A site made largely of small and aliphatic side chains offers a binder little charge to pair with, so recognition has to come from close nonpolar fit and a few well-placed hydrogen bonds. The DUF222 domain-containing protein from Pseudonocardia posed this problem, presenting a leucine- and proline-rich N-terminal loop beside a C-terminal helix. The binder was a nanobody of 121 residues, numbered here sequentially along the chain rather than by an antibody scheme. Every structure and every effect on binding described below was computed, and none was measured.

The target sequence was: MSPSTNQPLLTPRHLAMLRAVAAGRGEALCGCEPDLLIDGRFCDHLATHELFHAGLIITAEPGPIGRRVAADITDIGRQALTVA

The starting nanobody was: QVQLVESGGGSVQAGGSLRLSCAASGVTSSIAVMGWFRQAPGKQREFVAAINTGTGDTYYADSVKGRFTITRDNAKNTMYLQMDSLKPEDTAVYYCNAITKPRPDVLAFYWGQGTQVTVSS

Predicted structure:
Amino acid sequence: MSPSTNQPLLTPRHLAMLRAVAAGRGEALCGCEPDLLIDGRFCDHLATHELFHAGLIITAEPGPIGRRVAADITDIGRQALTVA
Amino acid sequence: QVQLVESGGGSVQAGGSLRLSCAASGVTSSIAVMGWFRQAPGKQREFVAAINTGTGDTYYADSVKGRFTITRDNAKNTMYLQMDSLKPEDTAVYYCNAITKPRPDVLAFYWGQGTQVTVSS
């Protein structure tokens, strides 16, 4: 966990990814650090990690490493979109 | 620079209560959301509770609904988590979190350093 003074910013890219996940267009590739796909295409790796790490998106269900599962937006993720 | 300082952690027996506080300082833009996460040893960090500072709406993880209550003192930029009916499974480091909006289409996330809560059976 980074110190509070060095937290990353959520940019329009992050918000677009969040909106896509909220619309049901997201899948996660299961693993220790899940990847995100929107409409079947991989998203920026760093932005994906930042969204998962901040708890804004989750995998919809558990799956073995390498399994593609739906990605869901969390309650905190929806609040981020509401205040954006 | 926004800084978040947690307090109120400690040790308590199962069934007991604790009240956590999170004070925000250095706020140059409005805080839009405040919340709590927790992380137990060997586990991933999990969402606990959040409050939308504009609407006052509150949100809770299923595992804590009915036992935990999040409130906010709007005048002091301070958030509280009242934890009742504590269980050993609630043992974790509790982190407060704040979301600010420094620009119209940008959000910033801030995390505190954490406070230890230990619930013994």

In the starting model, CDR3 lay against the target's N-terminal loop and reached across to the helix, where CDR1 and CDR2 also met target Q79 and V83. Each candidate was compared with the baseline, the best design up to that point. All mutations were in the nanobody, and the residues they touched belonged to the target.

The first candidate, K101F/V106W, put aromatic rings at two CDR3 positions. K101 had hydrogen bonded to the backbone of V83 and A84, and V106 had rested on L9. Computed binding went down. The complex could not be modelled reliably, so no new contacts could be assigned. Phenylalanine cannot donate lysine's hydrogen bonds and tryptophan may have crowded the loop, but the two effects were not separated.

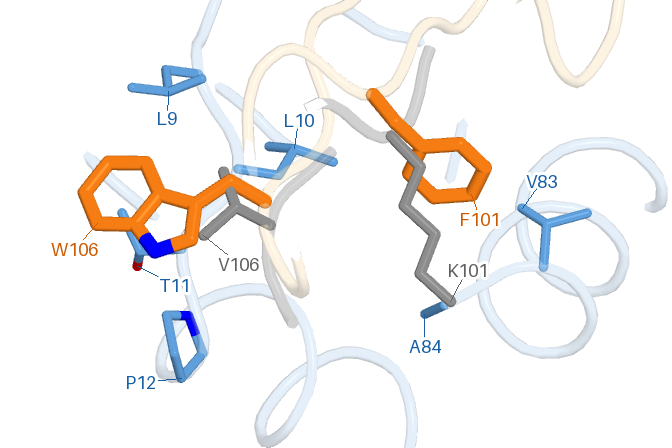
K101F/V106W near target L9, L10, V83 and A84, with old side chains in gray, new ones in orange and target residues in blue. Dashes in these pictures mark polar contacts in a single prediction; a bond that most other predictions lack is treated as absent in the text.

I99A/L107F also altered CDR3. I99 had only grazed I76, whereas L107 had paired its backbone with that of L10 and set its side chain against L10, A80 and V83. Computed binding fell sharply, and no dependable binding mode emerged. A rigid ring may have fitted poorly where leucine bridged loop and helix, although the smaller side chain at 99 could also have contributed.

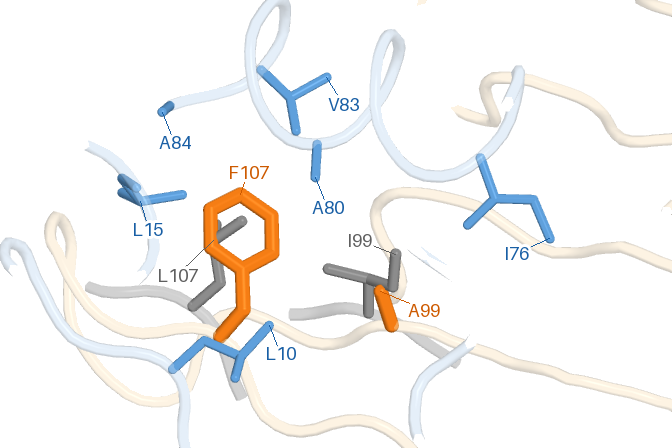
I99A/L107F with target L10, I76, A80 and V83.

Y110A removed a CDR3 ring that had lain against S4 and Q7. Computed binding was essentially unchanged, and the starting design remained the baseline. The alanine still touched Q7, and the lost contact with S4 apparently mattered little.

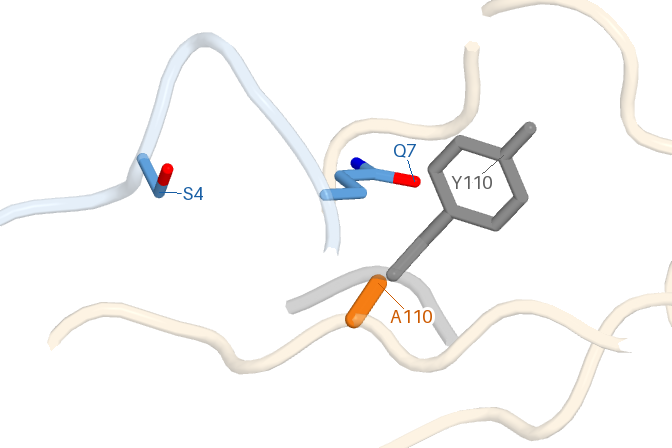
Y110A beside target S4 and Q7.

In I99Y/K101R, tyrosine replaced the isoleucine that had brushed I76, and arginine replaced the lysine bonded to the backbone of V83 and A84. Computed binding went up, and this candidate became the baseline. Y99 hydrogen bonded to Q79 and packed against Q79, A80 and V83, while R101 kept the bond to V83. The nanobody also shifted: its F37 reached D75, its N97 bonded to Q79 and its F109 touched Q7, while its Y59 left Q79. A ring covering the helix face was a plausible source of the gain, but neither mutation was made alone.

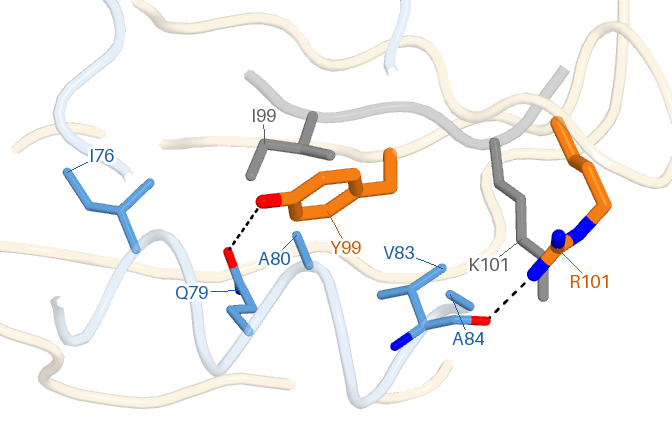
I99Y/K101R against target I76, Q79, A80, V83 and A84.

The next candidate was Y99V/L107M. Y99 had covered Q79, A80 and V83, and L107, still paired with the backbone of L10, had contacted L10, V83 and A84. There was a large drop in computed binding. The nanobody's position became uncertain, perhaps because valine lacked tyrosine's reach and hydroxyl, or because flexible methionine filled leucine's place less well.

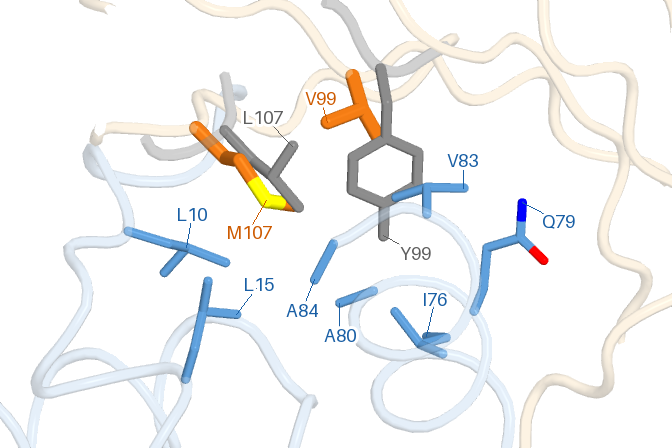
Y99V/L107M with target L10, Q79, A80, V83 and A84.

R101W/D105I exchanged two charged CDR3 residues for hydrophobic ones. R101 had bonded to the backbone of V83, and D105 had sat against P12. Computed binding went far down, with no trustworthy model of the complex. This was the second unfavorable pair to include an aromatic residue at 101, which suggested that the end of the helix suited a flexible donor, though the isoleucine could equally have been responsible.

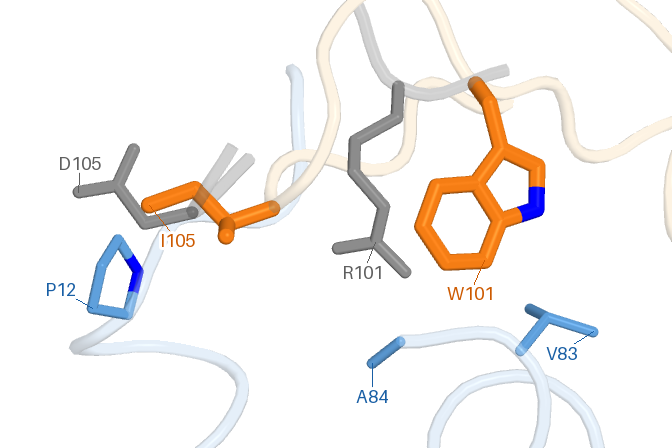
R101W/D105I near target P12, V83 and A84.

V106P changed only the CDR3 valine resting on L9. Computed binding dropped steeply, and the nanobody could not be placed with confidence. Proline restricts the backbone and removes an amide hydrogen, so it probably disturbed the stretch that positioned the neighboring L107 for pairing with target L10.

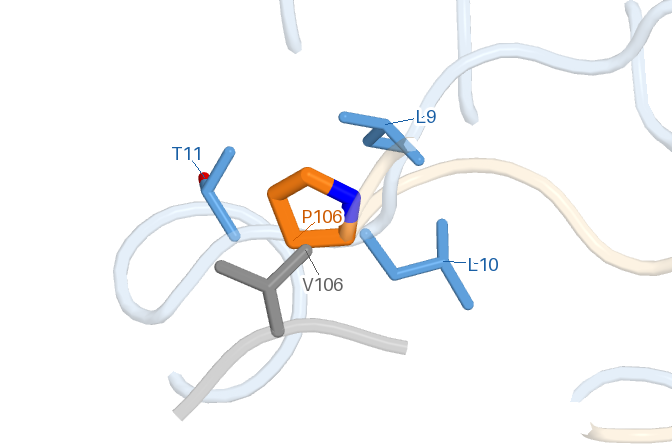
V106P, overlaid on the baseline pose, with target L9, L10 and T11.

G35T added a side chain at the end of CDR1, where glycine had scarcely reached Q79. Computed binding held level, and the mutation was not retained. The threonine packed against Q79, but the hydrogen bond from nanobody N97 to that glutamine disappeared, so one interaction may simply have replaced another.

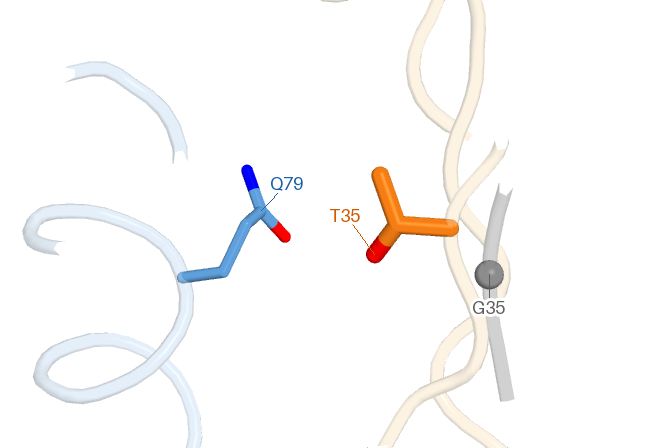
G35T beside target Q79.

D105N/Y110K neutralized the aspartate next to P12 and introduced lysine for a tyrosine that, in this baseline, had no consistent target contact. The pair lowered computed binding. N105 still lay against P12 and K110 found no steady partner, so the contacts did not explain the decline.

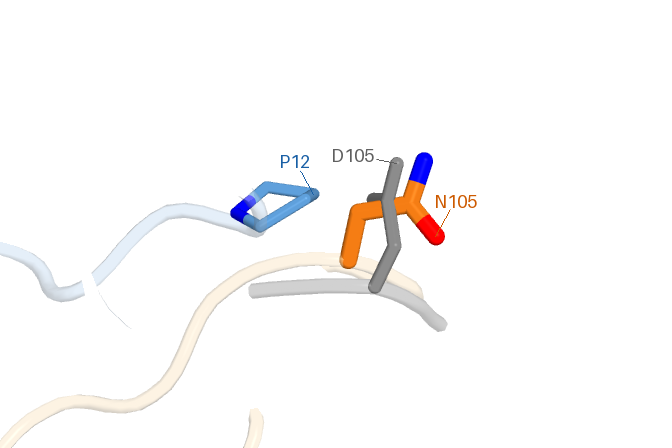
The D105N mutation beside target P12.

Y99T replaced the tyrosine that had bonded to Q79 and covered A80 and V83 with a small residue that also bears a hydroxyl. Computed binding went down by a wide margin. No reliable pose was found, and this time the loss could be assigned to position 99 alone. Threonine was presumably too short to cover the helix or to deliver its hydroxyl to the same place.

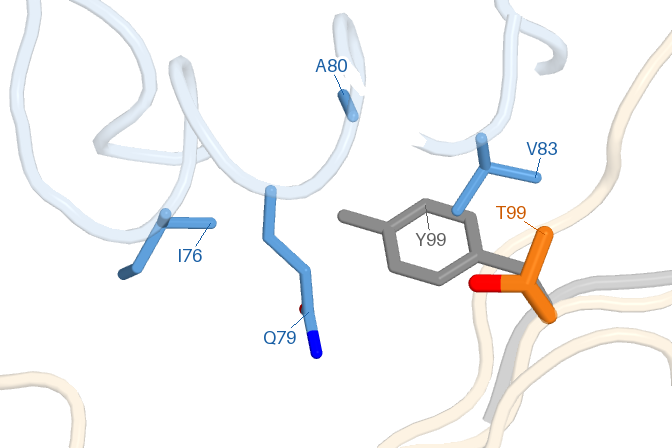
Y99T, overlaid on the baseline pose, with target I76, Q79, A80 and V83.

A32Y/D105F enlarged a CDR1 alanine that had lightly touched V83, together with the CDR3 aspartate on P12. Computed binding declined. Y32 made no lasting contact, and F105 only skimmed L10, T11 and P12. Nanobody F109 gained a contact with P8, but R101 lost its bond to V83. Neither ring seemed to find a surface that could make up for that loss.

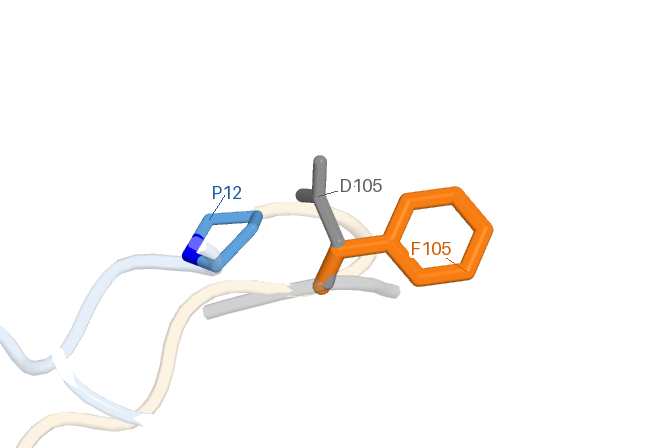
The D105F mutation beside target P12.

V33T/A108R combined a CDR1 mutation, at a valine lying on V83, with a CDR3 mutation, at an alanine just within reach of L9. Computed binding rose, and both were carried into a new baseline. T33 contacted Q79 as well as V83, and R108 packed against L9. Threonine keeps valine's shape while adding polarity, which may have suited the neighboring glutamine, and arginine's long stem could lie along a leucine. Their separate contributions were not resolved.

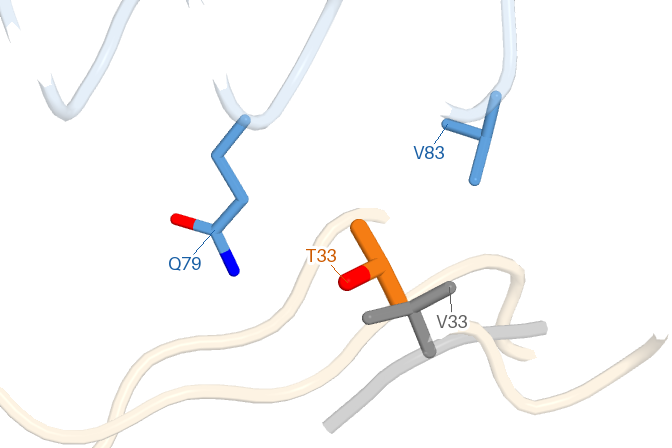
The V33T mutation with target Q79 and V83.

Y99R was made in this baseline, where the tyrosine had packed against L10, Q79 and A80 and bonded to the backbone of I76. A large fall in computed binding followed, and the model gave no credible arrangement of the two chains. Arginine has length and hydrogen-bond donors, so the result suggested that these could not substitute for an uncharged ring in largely nonpolar surroundings.

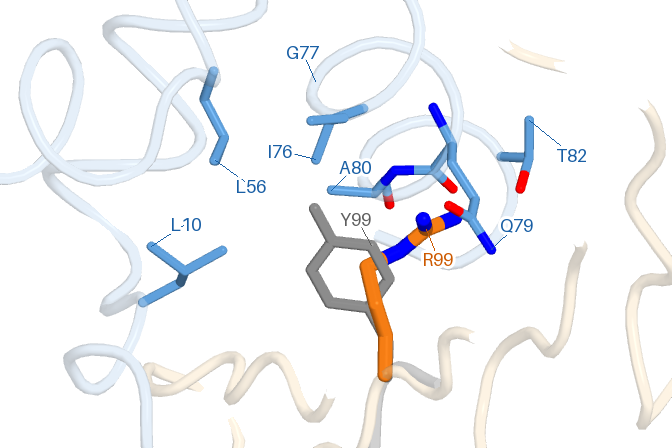
Y99R, overlaid on the baseline pose, among target L10, L56, I76, Q79 and A80.

Y59S shortened a CDR2 residue that had come to rest on T82. Computed binding stayed about where it was, and the baseline kept its tyrosine. The serine made no regular contact with the target, implying that this edge of the interface contributed little.

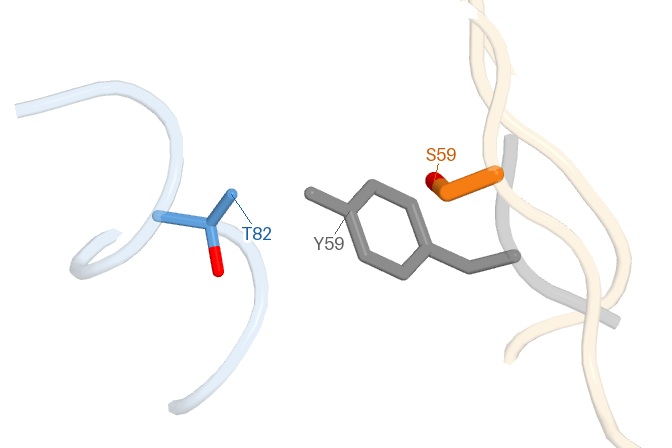
Y59S near target T82.

F109L substituted leucine for a CDR3 phenylalanine that had packed against I76. Computed binding went up, making this candidate the baseline. L109 made only light contacts, with Q7, A54, L56 and I76, so added packing did not account for the gain. The smaller side chain may have let the surrounding residues settle more comfortably.

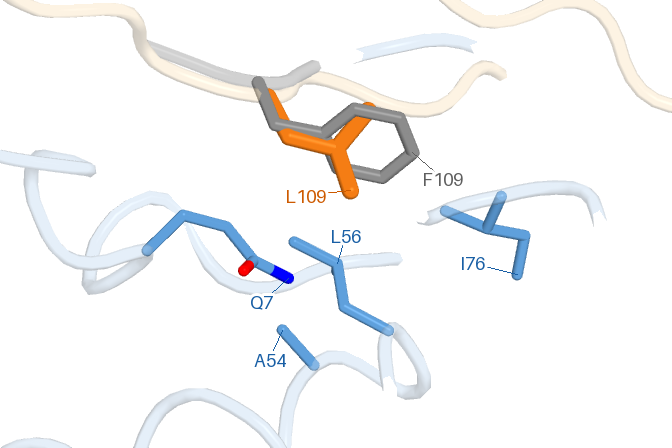
F109L among target Q7, A54, L56 and I76.

R108A restored the original alanine in place of an arginine that had lain on L9 and bonded to the backbone of Q7. Computed binding showed no appreciable change, and the baseline kept R108. The alanine only grazed P8 and L9, so the arginine's contacts appeared dispensable. This hinted that V33T had supplied the earlier gain, although the intervening F109L left that uncertain.

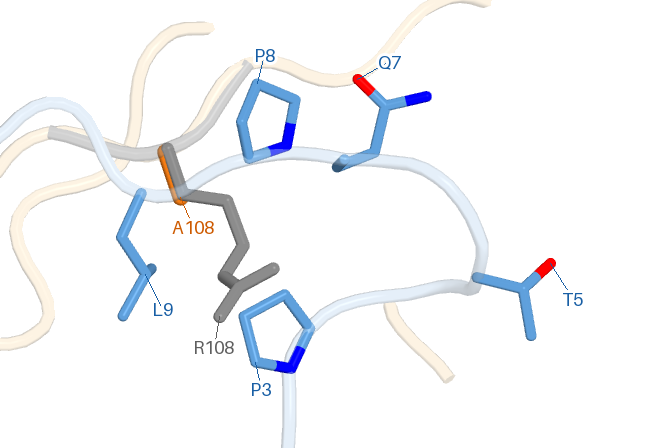
R108A beside target Q7, P8 and L9.

The best design overall carried V33T/I99Y/K101R/A108R/F109L. Its computed binding was far above that of the starting nanobody, and its interface was predicted with confidence.

Its sequence was: QVQLVESGGGSVQAGGSLRLSCAASGVTSSIATMGWFRQAPGKQREFVAAINTGTGDTYYADSVKGRFTITRDNAKNTMYLQMDSLKPEDTAVYYCNAYTRPRPDVLRLYWGQGTQVTVSS

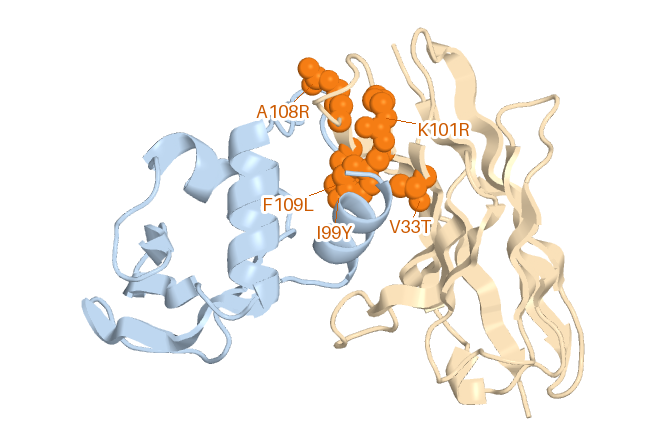
The final complex, with the target in pale blue, the nanobody in pale orange and the side chains that differ from the start as orange spheres.

Taken together, the predictions favored a binder that bridged target L9 and L10 in the loop and I76, Q79, A80 and V83 on the helix. In the nanobody, position 99 called for tyrosine, whose ring spanned the two elements and whose hydroxyl could bond to the helix. L107 supplied aliphatic packing and backbone pairing with L10, next to V106 on L9, and a flexible donor at 101 met the backbone of V83. Both L107 and the residue at 101 were changed only in pairs, so those preferences were less certain. Nanobody T33 and N97 attended to Q79, framework F37, F47 and W111 covered target D75 and I76, and leucine was preferred to phenylalanine at 109.

Positions 59, 108 and 110 each tolerated a smaller side chain, and 35 accepted threonine without benefit. The clearest things to avoid were threonine or arginine at 99 and proline at 106. More tentatively, the predictions disfavored replacing D105 or L107 and adding aromatic bulk at 32, 101 or 106, since every candidate that did so, always alongside another mutation, had lower computed binding.